# Substitutions in a minibinder against a DOPA 4,5-dioxygenase family protein

The target is a DOPA 4,5-dioxygenase family protein from Acidocella sp.

Target sequence: MDCSDITSYHAHIYFRDEAERGRARDLREQIAARFCVQMGRWHDKPVGPHAAGMYQVAFEVALFARFVPWLMLNRQDLVVFLHPNTLMPRRDHETHAVWMGDRLPLCNLEQLDEKIEPNQREVVVPNVGPGVKWP

Starting binder: MTKLEQAYEYAKKLDPEYVNFPFKVEVYLKRAGLSDDEIADVIFAAVDGDKEELKKLLSEDDFAVVMRAYRFFFLGY

Computed backbone of the complex, before any changes:
Amino acid sequence: MDCSDITSYHAHIYFRDEAERGRARDLREQIAARFCVQMGRWHDKPVGPHAAGMYQVAFEVALFARFVPWLMLNRQDLVVFLHPNTLMPRRDHETHAVWMGDRLPLCNLEQLDEKIEPNQREVVVPNVGPGVKWP
Amino acid sequence: MTKLEQAYEYAKKLDPEYVNFPFKVEVYLKRAGLSDDEIADVIFAAVDGDKEELKKLLSEDDFAVVMRAYRFFFLGY
Repeated sequence: MDCSDITSYHAHIYFRDEAERGRARDLREQIAARFCVQMGRWHDKPVGPHAAGMYQVAFEVALFARFVPWLMLNRQDLVVFLHPNTLMPRRDHETHAVWMGDRLPLCNLEQLDEKIEPNQREVVVPNVGPGVKWP
Repeated sequence: MTKLEQAYEYAKKLDPEYVNFPFKVEVYLKRAGLSDDEIADVIFAAVDGDKEELKKLLSEDDFAVVMRAYRFFFLGY
């Protein structure tokens, strides 16, 4: 596979206790102030494949070189699950993914398609960040 | 108020963060050529979780795109 097969990225920021929850909230505010990203909902309880509370950040390929290094330096020891979005969503969550800090179990990955069509690819729609107009 | 504005106000009253989902839906469906009124109908159905109404309102391809946005926002995929 080639890097041009990546159309976007997701980062998931986890929190496992009250101290991490506080840092995760602070980090979410910092991300929203600095980067034009699509911020997902805050999940206090495990949803989907995730074993802990988390929120996700969808972002464009062009943002990778600014956002990911910033996240490495500023994640405040929170666990981060980072994956590309390709036409292979199940593998994107497994063999294509990167973990920062720790590795958490994932479940229910069989609910992801092994392959999708190009017209089913995610389009990142920023809802936070500098200059983002939100209704 | 327009129908589309009403759909956003409905979503906002349920949860202020909820509007992120209908915003993503609007972007996708505008690209697919749907009118603001058609998009509003989809947002109301999607917010209510009415998959059968979504199937009536949308082509198979557009339904898949809306459901992908749903999985991102509500299920963490």

All structures and binding outcomes described here are computed predictions, not measurements.

## Valine in place of Ala64

What does a branched side chain do here in the binder's fifth helix?

It is predicted to stabilize the complex. Alanine only grazes the target's Gln120, whereas valine rests against it, probably filling a gap. Binder Arg71 also gains a salt bridge to target Asp113. This mutant becomes the parent, the design on which further substitutions are made.

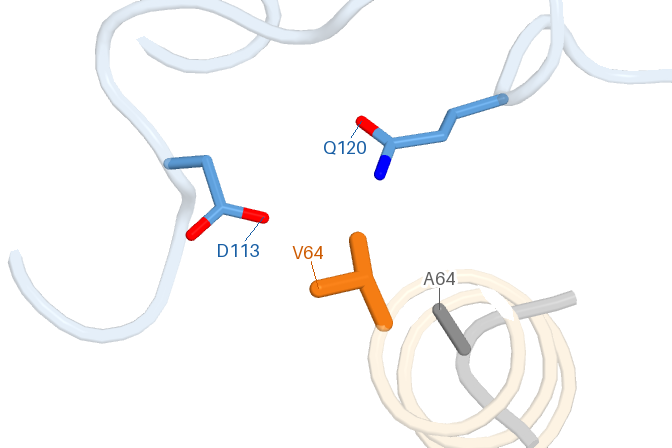
Valine (orange) in place of Ala64 (gray), with target Asp113 and Gln120 (blue). Throughout, dashed lines are the polar contacts of just the one model drawn; the text follows the consensus of the predictions, so the two can differ.

## Arginine in place of Tyr77

How does the binder fare with a basic last residue?

The substitution is predicted to destabilize the complex, so tyrosine stays. Arginine keeps contact with target Leu112 and hydrogen-bonds to the Gln111 backbone, but loses tyrosine's packing against Gly48 and Pro49 and its bond to the Asn108 backbone. These target loops seem to prefer a ring.

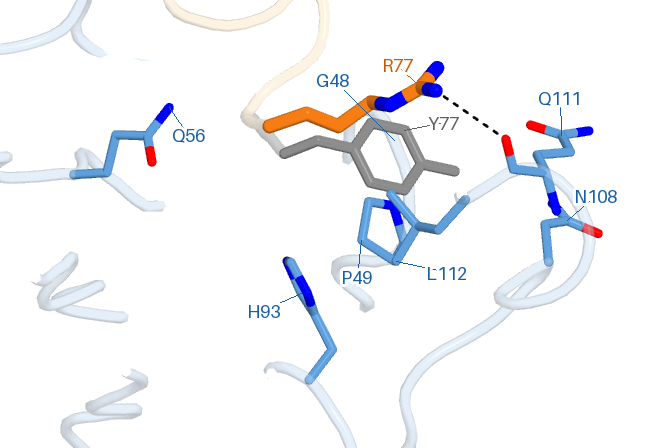
Arginine in place of Tyr77, with target Gly48, Pro49, Asn108, Gln111 and Leu112.

## Phenylalanine in place of Lys24

What if the second helix trades a charge for a ring?

The trade is predicted to stabilize the complex and is carried forward. Lysine's salt bridge to target Glu122 goes, but phenylalanine still touches target Gln38 and adds Val123 and Val125. Covering those nonpolar valines probably outweighs the lost charge pair.

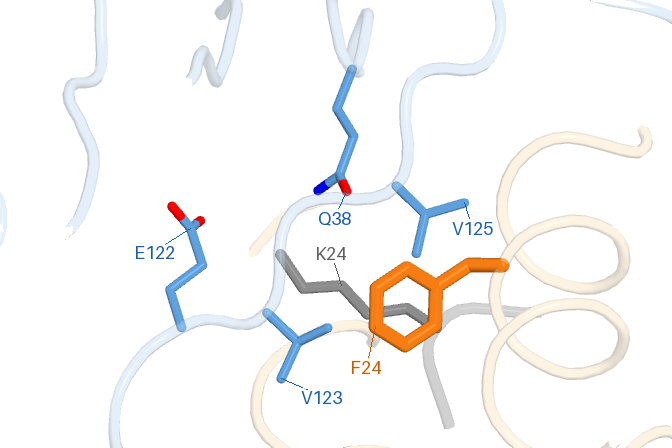
Phenylalanine in place of Lys24, with target Gln38, Glu122, Val123 and Val125.

## Asparagine in place of Phe72

How does a small amide perform here in the fifth helix?

It is predicted to destabilize the complex greatly, and the parent stands. Phenylalanine lies across target His10, Gln38, Gly40, Gln56 and Ala58. Asparagine offers only a hydrogen bond to target Glu122, apparently poor compensation for such broad packing.

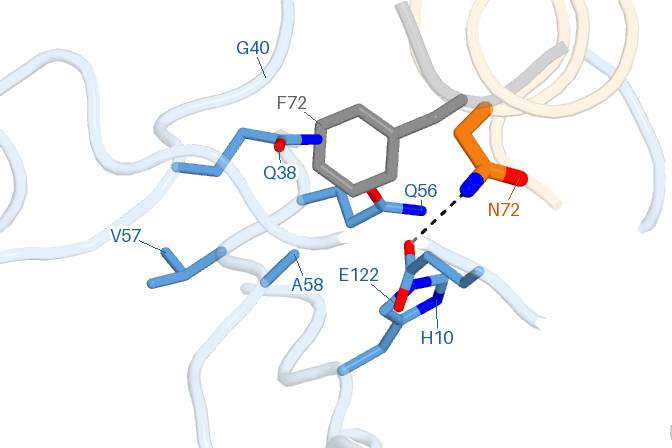
Asparagine in place of Phe72, with target His10, Gln56, Ala58 and Glu122.

## Tyrosine in place of Phe23

What comes of adding a hydroxyl to this second-helix ring?

The addition is predicted to stabilize the complex, giving a new parent. Tyrosine keeps phenylalanine's contacts with target Asn127 and Pro135 but loses Trp134, while binder Phe73 gains packing against target Arg41. These shifts do not clearly explain the improvement.

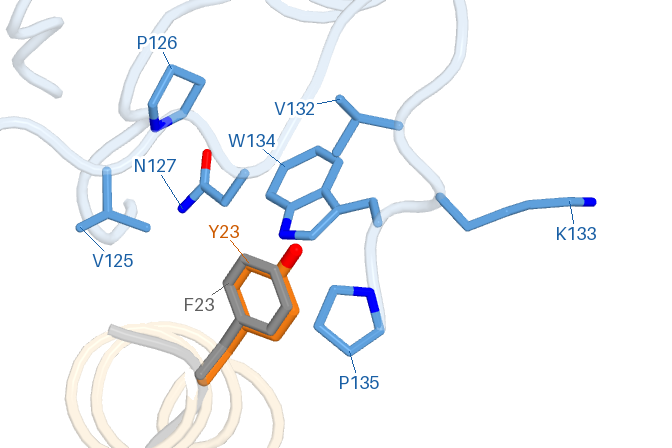
Tyrosine in place of Phe23, with target Asn127, Trp134 and Pro135.

## Glutamate in place of Phe74

What does an acid do near the end of the fifth helix?

This substitution is predicted to destabilize the complex severely and is dropped. Phenylalanine leans on target Arg41. Glutamate could in principle pair with that arginine, but the mutant cannot be placed reliably on the target, so its contacts are unknown.

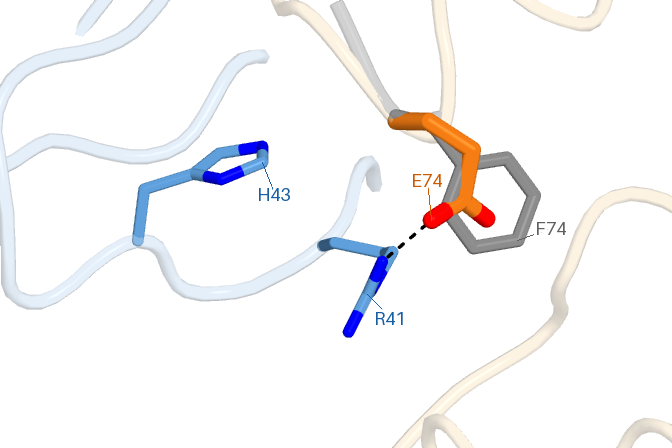
Glutamate in place of Phe74, with target Arg41 and His43.

## Alanine in place of Val64, glycine in place of Ala69, arginine in place of Tyr77

What happens when smaller fifth-helix residues accompany a terminal arginine?

Together they are predicted to destabilize the complex greatly, and none is kept. Position 64 loses its packing against target Gln120, and arginine replaces none of tyrosine's contacts with target His10, Gly48, Pro49 and Leu112. Position 69 has no lasting contact either way, though glycine may loosen the helix. The effects cannot be separated.

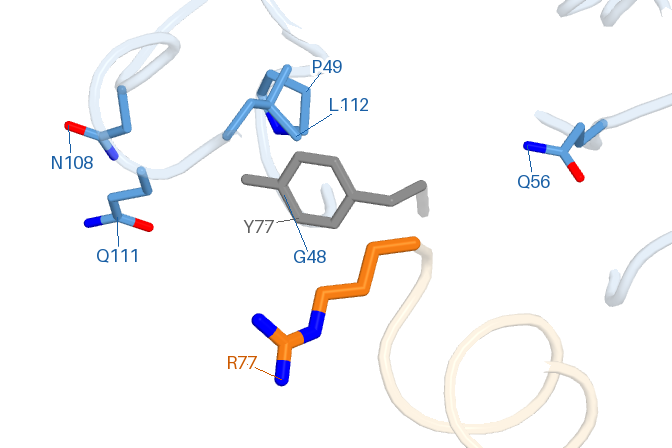
Arginine in place of Tyr77, with target Gly48, Pro49 and Leu112.

## Leucine in place of Asn20, alanine in place of Val64, glutamate in place of Phe74

How do these second- and fifth-helix substitutions combine?

The set is predicted to stabilize the complex, and all three enter the parent. Where asparagine touched target Trp134, leucine meets Arg41 and Pro135. Position 64 shifts from target Gln120 to Asn119, and glutamate keeps the packing against target Arg41 while adding a salt bridge. Since Glu74 fared badly alone, its effect appears to depend on context, and no single substitution can be credited.

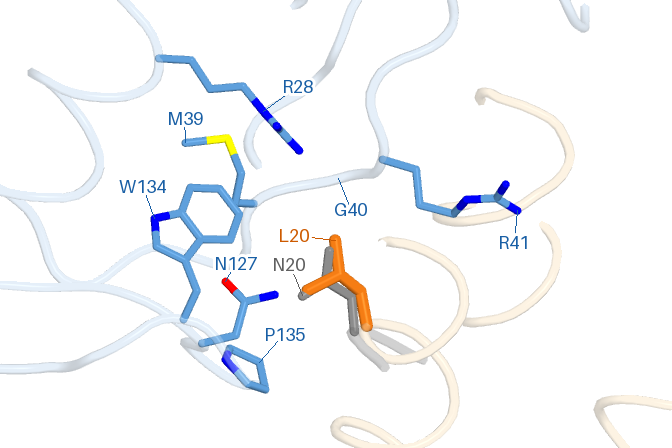
Leucine in place of Asn20, with target Arg41, Trp134 and Pro135.

## Asparagine in place of Phe72, alongside Glu74

How does the updated parent respond to this amide?

Asparagine is again predicted to destabilize the complex greatly and is discarded. A hydrogen bond to target Glu122 replaces the ring's broad packing, which here includes target Val57. Binder Phe24 also loses target Gln38, suggesting that Phe72 helps seat other residues.

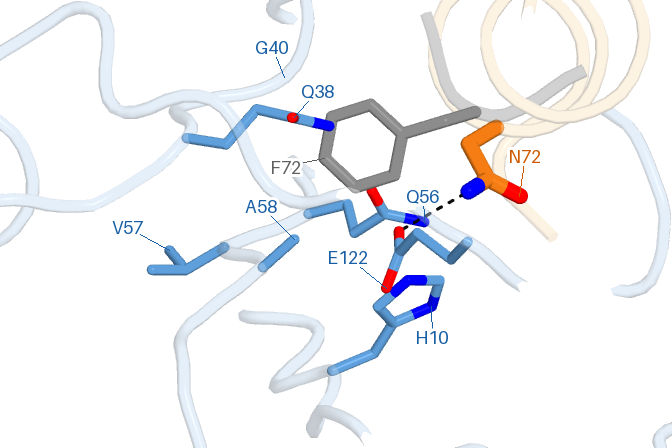
Asparagine in place of Phe72, with target Gln38, Gln56, Val57 and Glu122.

## Glutamine in place of Ala32, asparagine in place of Phe72, arginine in place of Tyr77

What do three polar replacements do at once?

They are predicted to destabilize the complex, leaving the parent unchanged. Position 32, in the second helix, has no lasting contact before or after. Asn72 again exchanges broad packing for target Glu122, and Arg77 loses target Gly48 and Pro49 while bonding to the Gln111 backbone. Why the setback is smaller than with Asn72 alone is unclear.

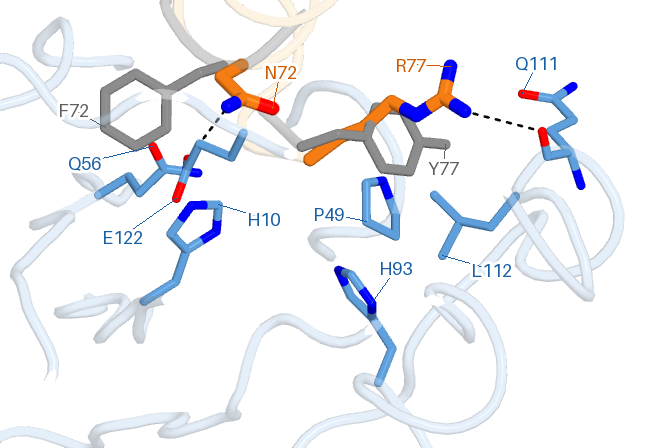
Arginine in place of Tyr77 and asparagine in place of Phe72, with target His10, Gln111 and Glu122.

## Asparagine in place of Asp62

What follows from removing this fifth-helix charge?

Its removal is predicted to destabilize the complex, so aspartate remains. Neither residue consistently touches the target, and the contacts do not explain the result.

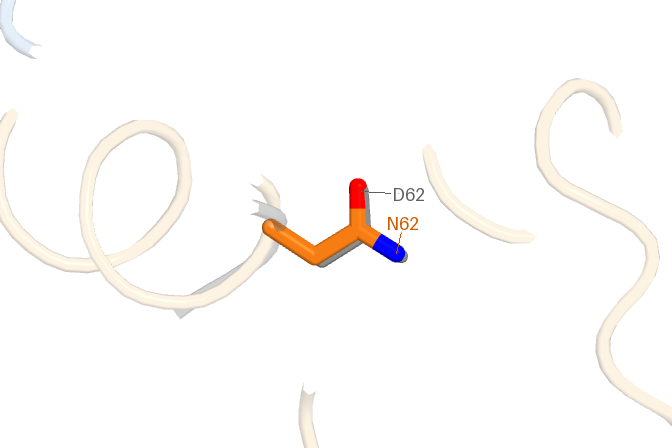
Asparagine in place of Asp62, with no target residue near enough to draw.

## Valine in place of Phe24

How does a smaller nonpolar side chain fare here?

Valine is predicted to destabilize the complex sharply and is not retained. Phenylalanine spans target Gln38, Val123 and Val125, whereas the mutant has no dependable bound arrangement. Valine may be too short to cover that patch.

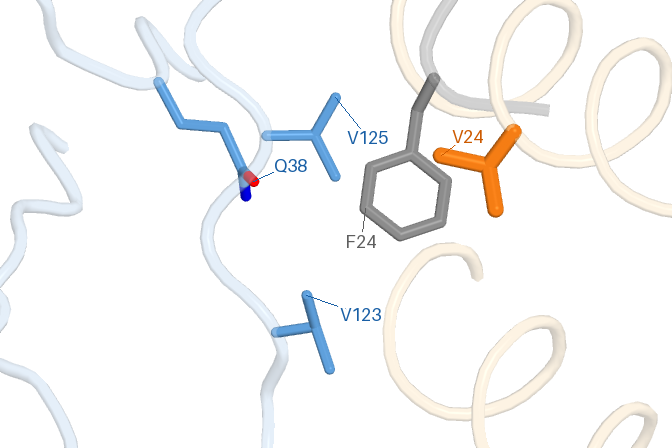
Valine in place of Phe24, with target Gln38, Val123 and Val125.

## Serine in place of Phe72, tryptophan in place of Phe73, asparagine in place of Gly76

What if the fifth helix and the following loop change together?

The combination is predicted to destabilize the complex severely, and the parent is kept. There, both phenylalanines touch target Gln38 and Gly40, and the Gly76 backbone hydrogen-bonds to target His50. The mutant's placement is too uncertain to assign contacts or blame any one substitution.

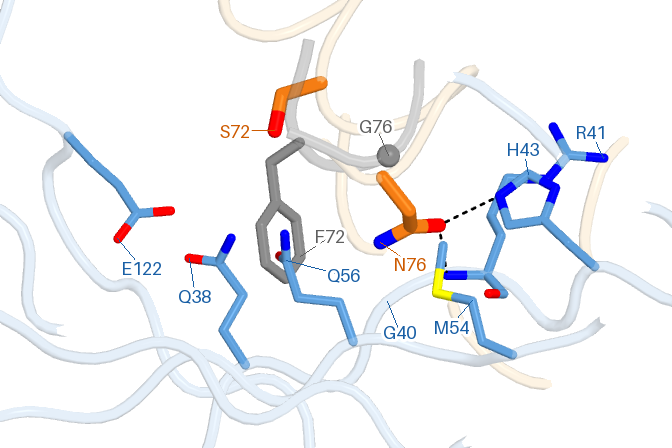
Asparagine in place of Gly76 and serine in place of Phe72, with target Gln38, Gly40, His43 and Gln56.

## Glutamate in place of Asp15, lysine in place of Tyr18, alanine in place of Pro22

What comes of altering the second helix and the preceding loop?

These substitutions are predicted to stabilize the complex and are carried forward. Aspartate only brushes target Arg41, while the longer glutamate forms a salt bridge with it. Lysine, however, replaces tyrosine's packing against that arginine with a nearby like charge. Position 22 makes no lasting contact, though alanine may suit the helix better than proline. Their individual contributions are unresolved.

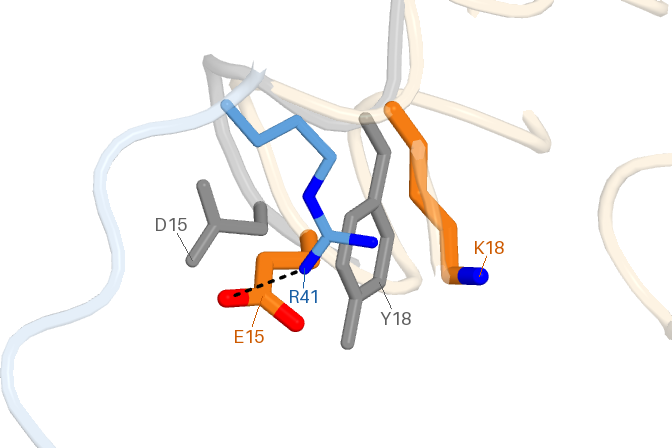
Glutamate in place of Asp15 and lysine in place of Tyr18, with target Arg41.

## Leucine in place of Glu17, isoleucine in place of Val19, proline in place of Leu20

How does the second helix take these nonpolar replacements?

Jointly they are predicted to destabilize the complex greatly, so none is adopted. Leu17 still touches target Arg41 but lacks glutamate's salt bridge to Arg28 and hydrogen bond to the Trp42 backbone. Pro20 keeps target Trp134 but loses Arg41 and Pro135, and may distort the helix. Position 19 makes only glancing contact either way.

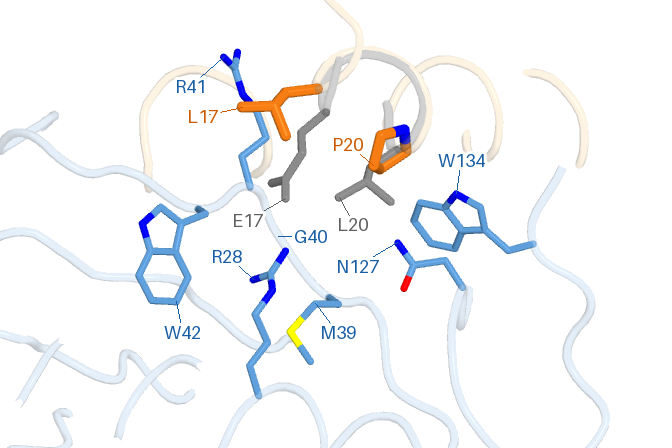
Proline in place of Leu20 and leucine in place of Glu17, with target Arg28, Arg41, Trp42 and Trp134.

## Methionine in place of Glu17

What happens when only position 17 changes?

Methionine is predicted to destabilize the complex severely, and glutamate stays. No reliable bound structure emerges. Methionine has similar reach but no carboxylate, which suggests that glutamate's polar links to target Arg28 and Trp42 matter.

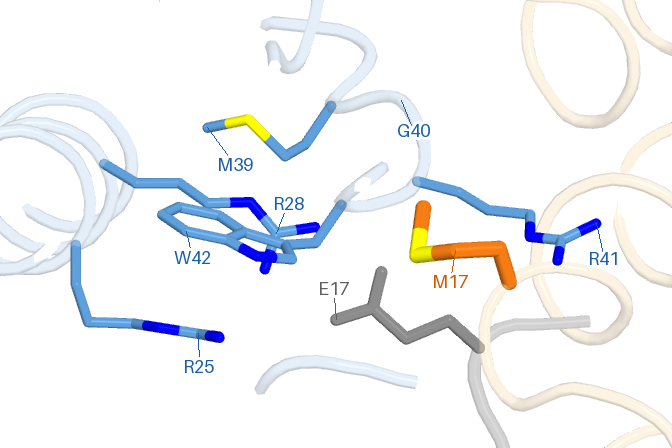
Methionine in place of Glu17, overlaid on the parent's pose, with target Arg28, Arg41 and Trp42.

## Asparagine in place of Phe72, alongside Glu15, Lys18 and Ala22

What does asparagine do in this parent?

Once more it is predicted to destabilize the complex, though less severely than in the earlier single mutants, and it is dropped. The ring's packing, now extending to target Met39, gives way to faint contact with His10, Gln56 and Glu122. Binder Arg68 also loses its salt bridge to target Glu122.

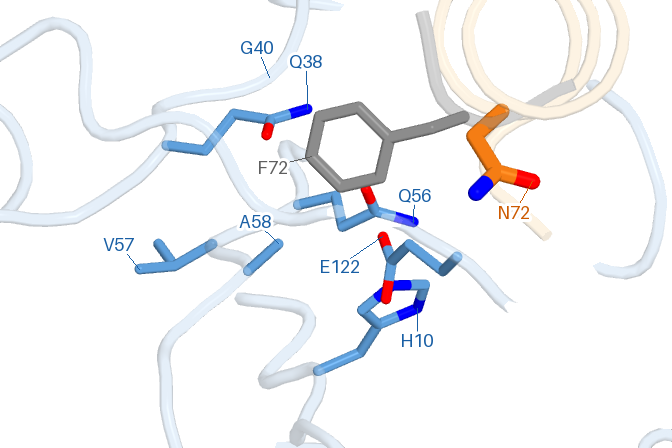
Asparagine in place of Phe72, with target His10, Gln56 and Glu122.

## The resulting design

The best design overall is the parent that gained Glu15, Lys18 and Ala22, and it also carries Leu20, Tyr23, Phe24 and Glu74. Its complex is predicted to be far more stable than the starting one, with a confidently modelled interface.

Final binder: MTKLEQAYEYAKKLEPEKVLFAYFVEVYLKRAGLSDDEIADVIFAAVDGDKEELKKLLSEDDFAVVMRAYRFFELGY

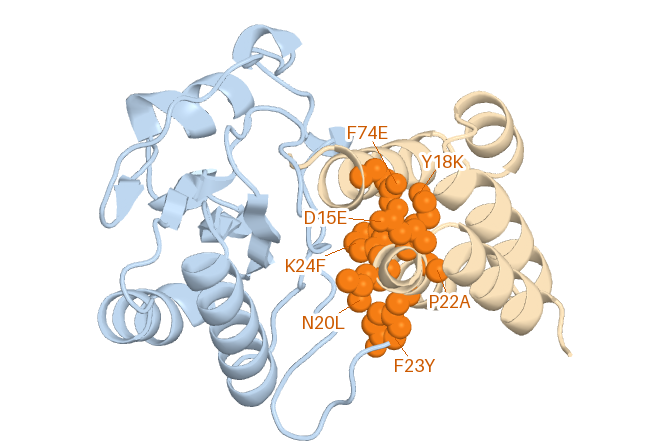
The final complex, with the target pale blue, the binder pale orange and side chains that differ from the start as orange spheres.

What does this target want from a binder?

The predictions favor aromatic rings at three binder positions: Phe72 against the target strands bearing His10 and Gln56 to Ala58, Phe24 over target Val123 and Val125, and Tyr77 among target Gly48, Pro49 and Leu112. They also favor Glu17 paired with target Arg28, and Tyr23 beside target Asn127 and Pro135. The binder's Glu15, Leu20 and Glu74 surround target Arg41, but are supported only in combinations.

The predictions argue against small side chains at binder positions 24 and 72, arginine at 77, removing the charge at 17 or 62, and introducing Glu74 alone.